The target was a YbaK/aminoacyl-tRNA synthetase-associated domain-containing protein from Burkholderiaceae: MLKLLEKREIPFSCEEHDPVLNMSESGMLTLSVVGARCKNLLLQDKKGHYFLIVTSATKSLDLAGIAEAIGSKRLSFASADTLFALLGIRTGALSPLALVNDEAKSVQLVFDDELGREGCFLFHPLENNASVSLSRSALDTFLRNIDHPASWLPLAARKSD

The starting design was a 63-residue helical minibinder: SNMYSRKELIRIIIRMIRSGAHQSSVDDAVSQFNKGKSGDDYLYDLTDDELENFYEILLMIFN

Predicted starting complex, target first:
Amino acid sequence: MLKLLEKREIPFSCEEHDPVLNMSESGMLTLSVVGARCKNLLLQDKKGHYFLIVTSATKSLDLAGIAEAIGSKRLSFASADTLFALLGIRTGALSPLALVNDEAKSVQLVFDDELGREGCFLFHPLENNASVSLSRSALDTFLRNIDHPASWLPLAARKSD
Amino acid sequence: SNMYSRKELIRIIIRMIRSGAHQSSVDDAVSQFNKGKSGDDYLYDLTDDELENFYEILLMIFN
């Protein structure tokens, strides 16, 4: 991934870290690189459509709210085997950068419109022990380079207790 | 790599479910595996493959 970003002249910063394993909060990882921490969910419908949902790491979403926003009836989480078959990665390394491996363009990319207020994003570069900081323009350039456009939609947060 | 034993994996899953973090996404993941049962007892009836898949989905949510 990093060699691809360099070759395409896409600006990034990268930090190596320990894998995030069995943590109650995603915010426990301390990083020096700047950017919004994202939650990346691979979902599927019963018709075989796949969706990569990207939102704030702290936002409480439910599948019913996401299904309504994208015009689907019912969603479920994709398995780790499905994730590996589609994107060639393990669950802990999921990010929009993994769409470089979606040659069939079978995954619809959906960003939470709320993330549009962020200047930079933190994503895994196909490895669970590193994070890459990308500006919004760098992200847009990457997605254009891989011919994988994003939809930006308002995703309703569920009130958490 | 040595993944967690079945017993350890169930303990980790229970800890993640009971953390209170990401509760809406966790509730949706639980509904995918619990077959409509309440409590934690359904975890002991899952296959090793089902437990590993459930754990991986929880990692996706928490990551």
């Amino acid at each position: 991934m990093l060699k691809l970003l360099e070759k395409r002249e896409i600006p990034f910063s990268c930090e190596e870290h320990d894998p995030v394993l069995n943590m109650s909060e995603s915010g426990m990882l301390t990083l020096s690189v700047v950017g919004a921490r994202c939650k990346n969910l691979l979902l599927q419908d019963k018709k075989g459509h796949y969706f990569l949902i990207v939102t704030s790491a702290t936002k409480s979403l439910d599948l019913a709210g996401i299904a309504e926003a994208i015009g689907s009836k019912r969603l479920s989480f994709a398995s780790a085997d499905t994730l590996f078959a589609l994107l060639g990665i393990r669950t802990g390394a999921l990010s929009p950068l993994a769409l470089v491996n979606d040659e069939a363009k079978s995954v619809q990319l959906v960003f939470d419109d709320e993330l549009g207020r962020e200047g930079c994003f933190l994503f895994h570069p196909l490895e669970n022990n590193a994070s890459v900081s990308l500006s919004r323009s760098a992200l847009d350039t990457f997605l254009r380079n891989i011919d994988h456009p994003a939809s930006w939609l308002p995703l309703a947060a569920r009130k958490s207790d | 790599s040595n993944m967690y034993s079945r017993k350890e994996l169930i303990r980790i899953i229970i800890r993640m479910i009971r953390s209170g973090a990401h509760q809406s996404s966790v509730d949706d993941a639980v509904s995918q595996f619990n077959k409509g049962k309440s409590g934690d007892d359904y975890l002991y009836d899952l296959t090793d493959d089902e437990l590993e898949n459930f754990y991986e989905i929880l990692l996706m949510i928490f990551n």

The site combined exposed backbone with nonpolar side chains. Binder helix 2 lay along target L61, D62 and L63, and H22, in the preceding binder loop, hydrogen-bonded to target K39. Binder helix 4 covered target L41, L42, S79, A80, T91 and L94, and both helices touched target F77. Nothing was measured in the laboratory; all structures and effects were computed. Each mutant was compared with the parent, meaning the best design up to that point, and substitutions always refer to the binder.

The first mutant, R15Y/I61Q, changed a helix 1 arginine with no stable target contact and a helix 4 isoleucine that rested against target F77. The pair was predicted to be strongly deleterious, and the starting design remained the parent. No reliable binding pose emerged. Placing a polar amide against an aromatic ring may have been costly, although an effect of R15Y could not be excluded.

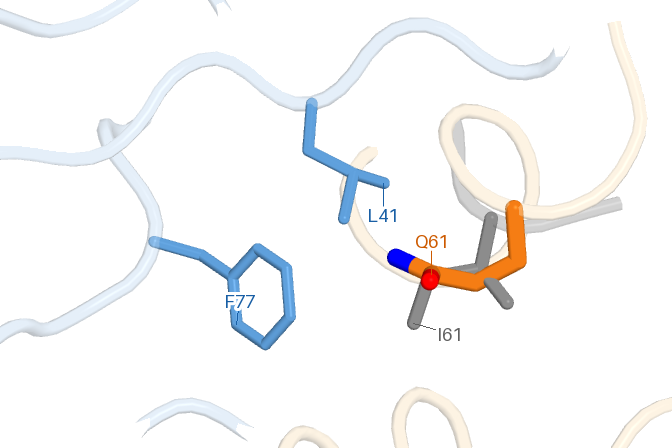
I61Q is shown near target L41 and F77, with the old side chain in gray, the new one in orange and target residues in blue. In every panel, a dashed line is a polar contact in that particular model; the description keeps to bonds found in a majority of the models.

N2R altered a loop residue near the binder's N terminus that made no lasting contact with the target. It was predicted to be neutral and was not kept. The arginine found no partner either, consistent with a position outside the interface.

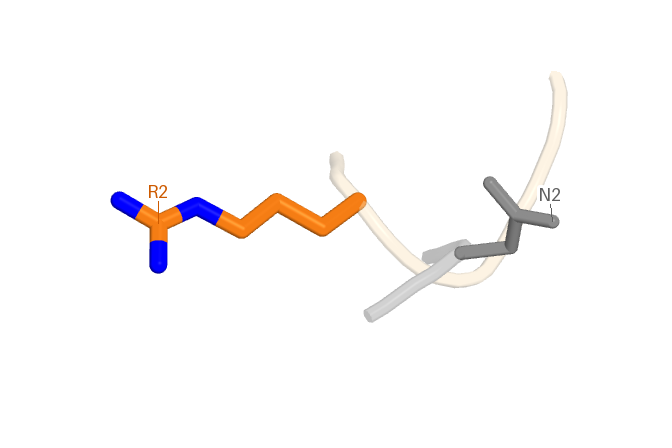
N2R is shown with the old binder superposed on the new pose and no target residue close enough to draw.

In S24V/I61Q, the replaced helix 2 serine had hydrogen-bonded to the backbone of target L61 and touched target D62 and R158, while the isoleucine had contacted target F77. Affinity was expected to fall sharply, and the mutant was discarded. The complex could not be modelled with confidence. Two similar failures sharing I61Q suggested that target F77 needs a nonpolar neighbor, though neither isolated that substitution.

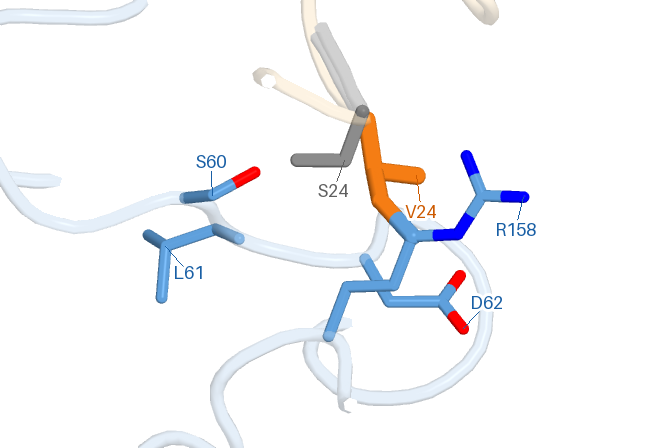
S24V is shown beside target S60, L61, D62 and R158.

S19L/E56N replaced a helix 1 serine lacking a regular target partner and a helix 4 glutamate that lay against target A80 and T91, hydrogen-bonding to the latter. This combination was predicted to be deleterious and was dropped. The leucine reached target M23, while the asparagine kept the hydrogen bond but no longer packed against target T91. The hydrogen bond to target K39 also passed from binder H22 to Q23. The shorter, uncharged residue at position 56 may have fitted its surroundings less well.

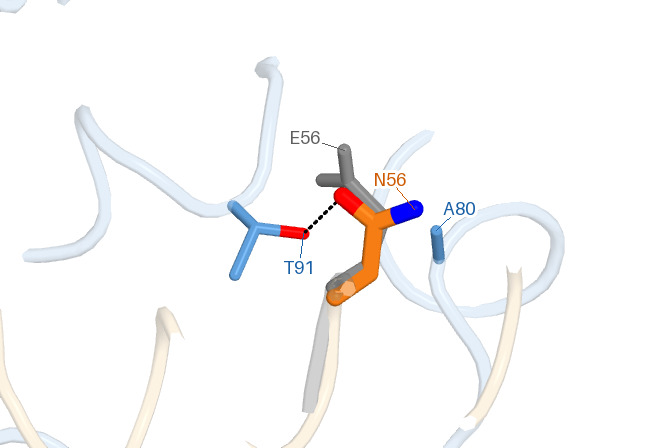
E56N is shown with target A80 and T91.

D40E lengthened an acidic loop residue that had no persistent contact with the target. The substitution was predicted to be beneficial, and this mutant became the parent. The glutamate also stayed clear of the target, so the contacts did not explain the gain.

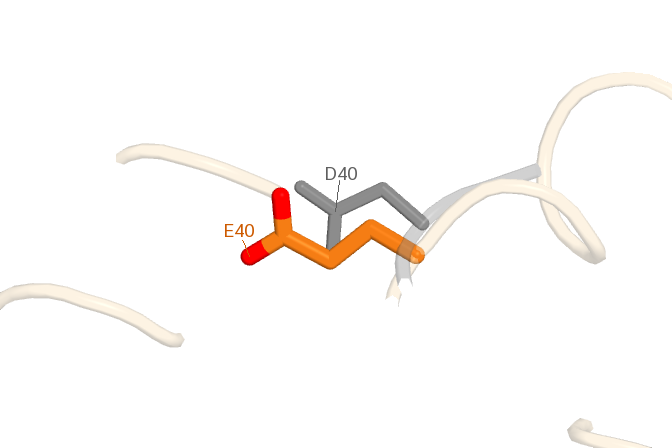
D40E is shown with no target residue near enough to include.

E52Q removed the charge from a helix 4 residue that did not engage the target. No appreciable change in affinity was expected, and the parent was retained. The glutamine made no stable contact itself. Binder D28 and M60 both came to touch target F77, without evident benefit.

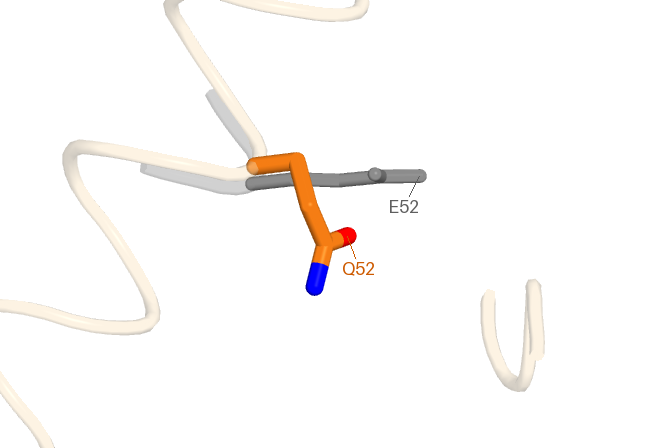
E52Q is shown with no target residue within drawing range.

S25E/N34S changed two helix 2 residues. Binder S25 had hydrogen-bonded to the backbone of target L61, whereas binder N34 had no steady partner on the target. The pair was expected to enhance affinity, and both substitutions were carried forward. The glutamate preserved the backbone bonds, formed a salt bridge with target K39 and hydrogen-bonded to target S60, while binder Q23 and S24 also gained contacts with that loop. A long acidic side chain that reaches the lysine without disturbing the backbone pairing was the likely advantage, although N34S may have contributed.

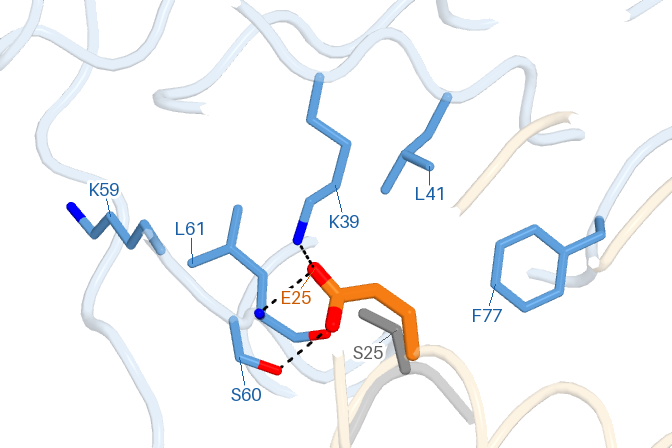
S25E is shown among target K39, L41, K59, S60, L61 and F77.

E25D/M60R shortened that glutamate and replaced the helix 4 methionine nestled among target L41, L42, T91 and L94. The prediction was strongly deleterious, so neither substitution was kept. No dependable pose was obtained. Aspartate may have been too short to bridge target K39 and S60, and arginine would have brought a charge among leucines; either could account for the loss.

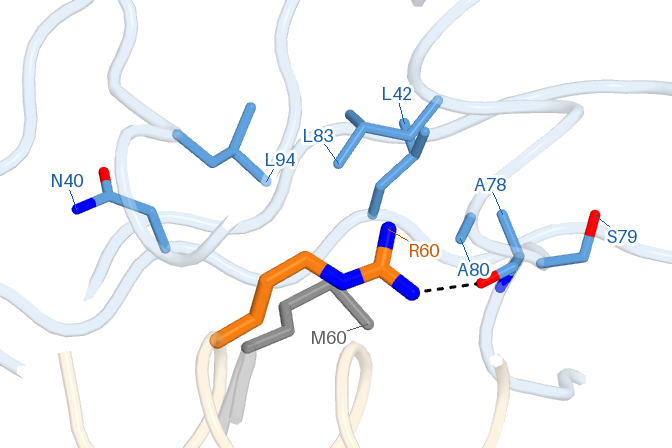
M60R is shown near target N40, L42, A80, L83 and L94.

S24Q/M60I exchanged the same methionine, along with a serine that now lay against target S60, L61 and D62. A large reduction in affinity was expected, and the parent stood. The glutamine kept the serine's contacts and added target R158, but the isoleucine touched only target T91, losing all three leucines. The shorter, β-branched side chain probably could not reach as far into the hydrophobic patch as flexible methionine.

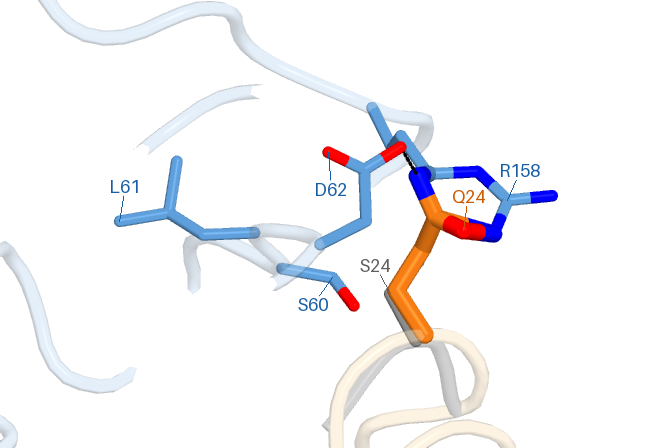
S24Q is shown alongside target S60, L61, D62 and R158.

I57Y/N63Q changed a helix 4 isoleucine in contact with target F77 and the C-terminal asparagine, which touched target G92. Predicted to be highly deleterious, the mutant was set aside. It could not be placed reliably on the target. A bulky tyrosine might have crowded target F77, but the two effects could not be separated.

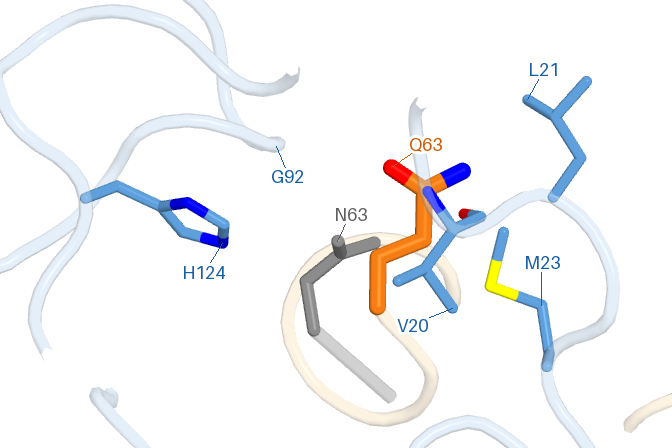
N63Q is shown superposed on the parent's pose, near target V20, L21, M23, G92 and H124.

In D28H/N53D, the original helix 2 aspartate had contacted target D62 and L63 and hydrogen-bonded to the L63 backbone, while the helix 4 asparagine had rested on target S79. The substitutions were expected to reduce affinity and were not adopted. The histidine bonded instead to the backbone of target L75 and touched target L63 and F77, and the new aspartate only grazed target S79. A carboxylate suits the exposed backbone NH groups at the start of a helix, so losing it beside target L63 may have mattered.

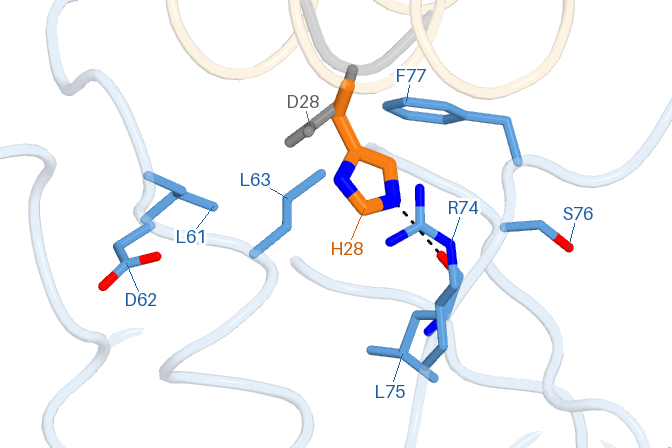
D28H is shown with target D62, L63, L75 and F77 among its neighbors.

Q23S/M60I altered a helix 2 glutamine whose backbone bonded to target S60, together with the methionine on the target's leucine patch. This mutant was predicted to be severely deleterious and was rejected. No trustworthy complex was produced. Because serine can offer the same backbone bond, and the earlier M60I mutant had also fared badly, the loss of methionine was the more plausible cause.

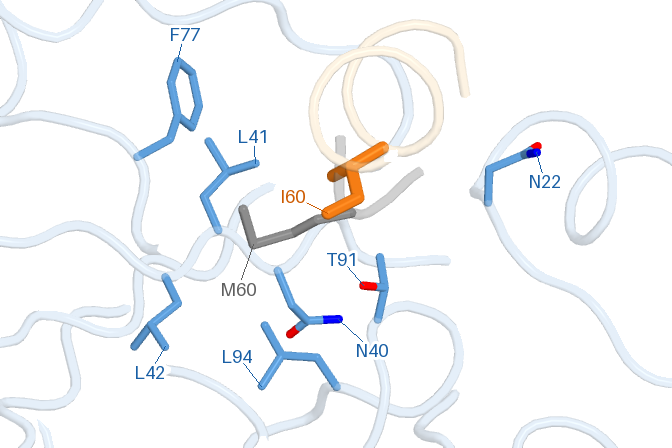
M60I is shown amid target L41, L42, F77, T91 and L94.

S24D/E25A replaced adjacent residues that lay along target S60 and L61, including the glutamate paired with target K39. Affinity was expected to drop steeply, leaving the parent unchanged. The aspartate formed a salt bridge with target R158, but the alanine only brushed target L61 and F77. The backbone pairing and the salt bridge to target K39 disappeared, as did the hydrogen bond from binder H22 to that lysine. The new ion pair apparently could not make up for this network.

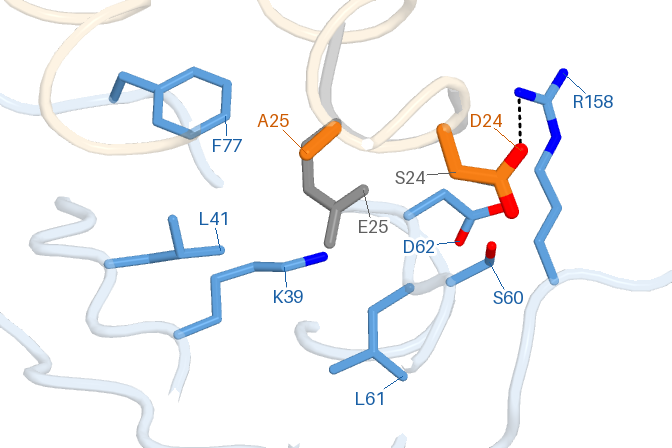
S24D/E25A is shown with target K39, S60, L61, F77 and R158.

S24E/E25A changed the same two residues on the target S60 loop, in effect moving the glutamate back one position. It too was predicted to be strongly deleterious and was discarded. The new glutamate hydrogen-bonded to target S60, and this time the alanine kept the backbone pairing with target L61. That pairing alone therefore seemed insufficient, pointing to the side-chain contacts of binder E25, although both alanine mutants also placed an acid near target D62.

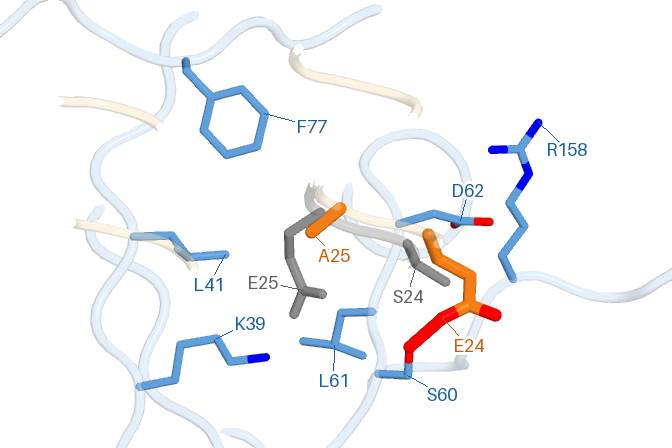
S24E/E25A is shown near target K39, S60, L61, D62 and R158.

S24L/F62V substituted the serine beside target S60, L61 and D62 and a helix 4 phenylalanine that leaned on target M23. The pair was predicted to be beneficial and gave the new parent. The leucine retained the serine's contacts, and the valine still touched target M23 while its backbone bonded to target S26. Elsewhere, binder S19 reached target M23, binder Y55 bonded to the backbone of target L21, and binder E56 formed a salt bridge with target R90. The smaller valine may have let helix 4 settle closer, or the leucine may have covered the target loop better; neither was tested alone.

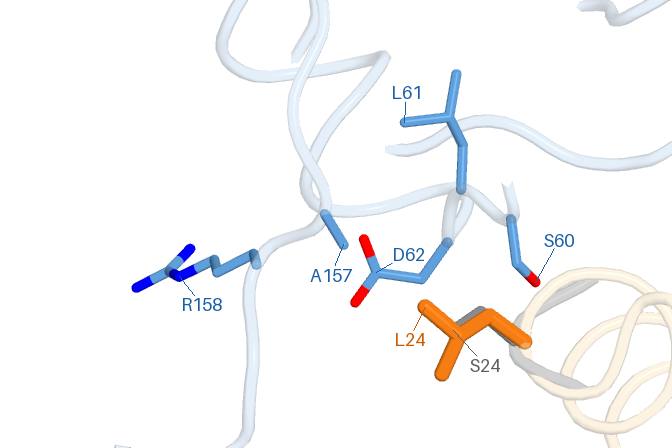
S24L is shown beside target S60, L61, D62, A157 and R158.

L24M/L59Y replaced the leucine on the target S60 loop and a helix 4 leucine that contacted target L21. These changes were expected to reduce affinity greatly and were not retained. The methionine kept the existing contacts and added target A157, whereas the tyrosine left target L21 for V20 and G92. Binder M16, S19 and Y55 lost contacts with target N22, M23 and L21, respectively, suggesting that the larger ring pushed this stretch of the target away.

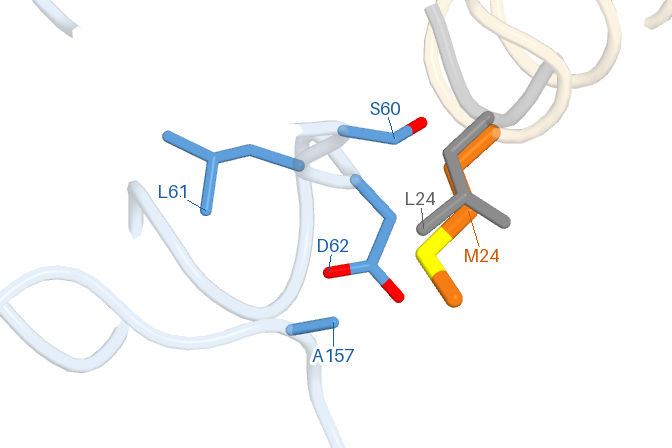
L24M is shown next to target S60, L61, D62 and A157.

M60R was then made alone, replacing the methionine that touched target L41, L42, T91 and L94. It was predicted to be strongly deleterious, and the methionine stayed. No credible pose remained. This substitution was thus sufficient to disrupt the modelled complex, most likely because burying a charged group among nonpolar side chains is costly. It also meant that the earlier E25D/M60R mutant said little about aspartate at position 25.

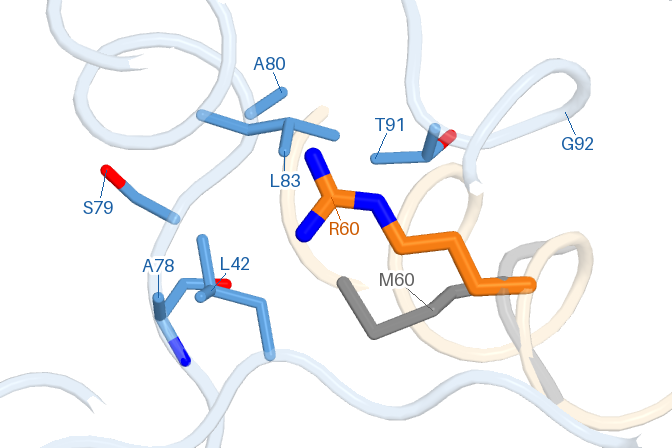
M60R is shown overlaid on the parent's pose, near target L42, A80, L83, T91 and G92.

N63L changed the terminal asparagine, which in this parent touched target V20 and G92 and hydrogen-bonded to target H124 and the V20 backbone. The predicted effect was neutral, and the asparagine was kept. The leucine lay against target V20 and N22 without those hydrogen bonds. Binder M16 lost its contacts and binder E56 its salt bridge, while binder M60 gained target F77. New nonpolar contact may have offset the losses, or the lost interactions may have been worth little.

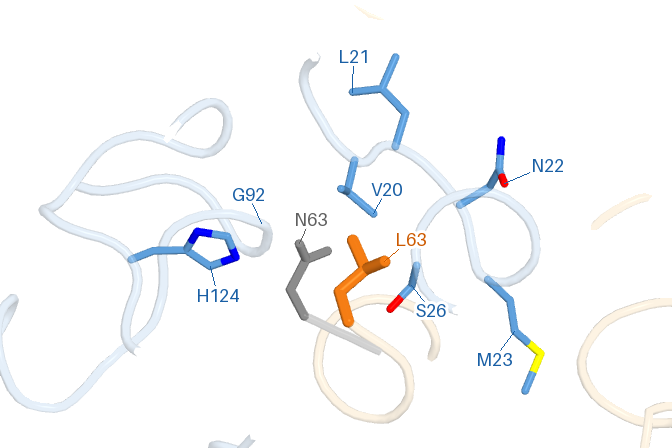
N63L is shown among target V20, N22, G92 and H124.

L24I/E25Q made conservative changes to the leucine on target S60, L61 and D62 and to the glutamate salt-bridged to target K39. A large loss of affinity was expected, and the mutant was not taken forward. The glutamine still hydrogen-bonded to target K39 and the L61 backbone but could not form a salt bridge, and the isoleucine lost the backbone bond to target S60. The charge at position 25 probably mattered, although β-branching at position 24 could also have disturbed the fit.

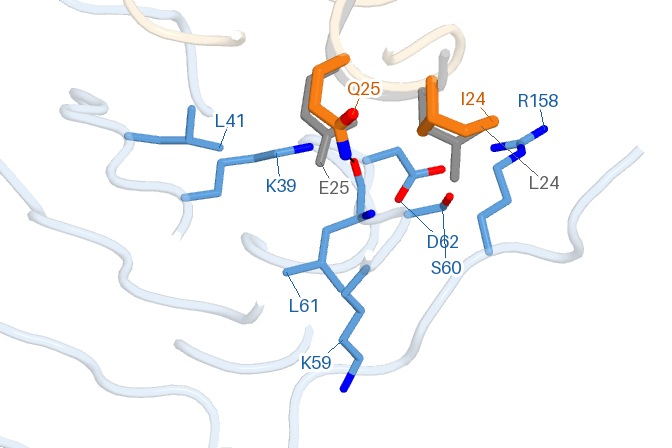
L24I/E25Q is shown with target K39, S60, L61, D62 and R158.

The best design overall, S24L/S25E/N34S/D40E/F62V, had a confidently modelled interface and was predicted to be far better than the starting design: SNMYSRKELIRIIIRMIRSGAHQLEVDDAVSQFSKGKSGEDYLYDLTDDELENFYEILLMIVN

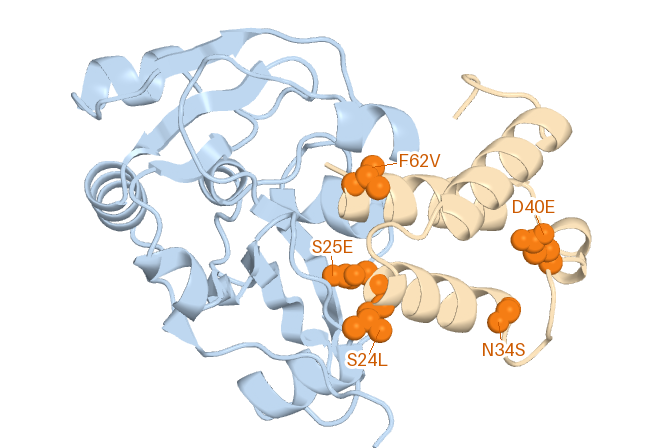
The final complex is shown with the target in pale blue, the binder in pale orange and the side chains that differ from the start as orange spheres.

Taken together, the predictions favored a binder with one polar and one hydrophobic anchor. On helix 2, the preferred residue at position 25 was glutamate, which paired with target K39 and bonded to target S60 while its backbone met that of target L61. It was flanked by leucine at position 24 and by aspartate at position 28, the latter bonded to the backbone of target L63. On helix 4, the predictions favored the long, nonpolar methionine at position 60 against target L41, L42, T91 and L94, with isoleucines at positions 57 and 61 on target F77. Glutamate at position 56, beside target R90 and T91, and modest aliphatic residues at positions 59 and 62, on target L21 and M23, completed that face.

The clearest substitution to avoid was M60R. On evidence from paired substitutions only, the predictions also disfavored isoleucine at binder position 60, alanine or glutamine at 25, glutamine at 61 and tyrosine at 57 or 59, and less strongly the loss of the acids at 28 and 56. Binder positions 2, 52 and 63 tolerated the changes tried, and extra contacts at the rim, such as those with target R158, did not rescue designs in which either anchor was disturbed.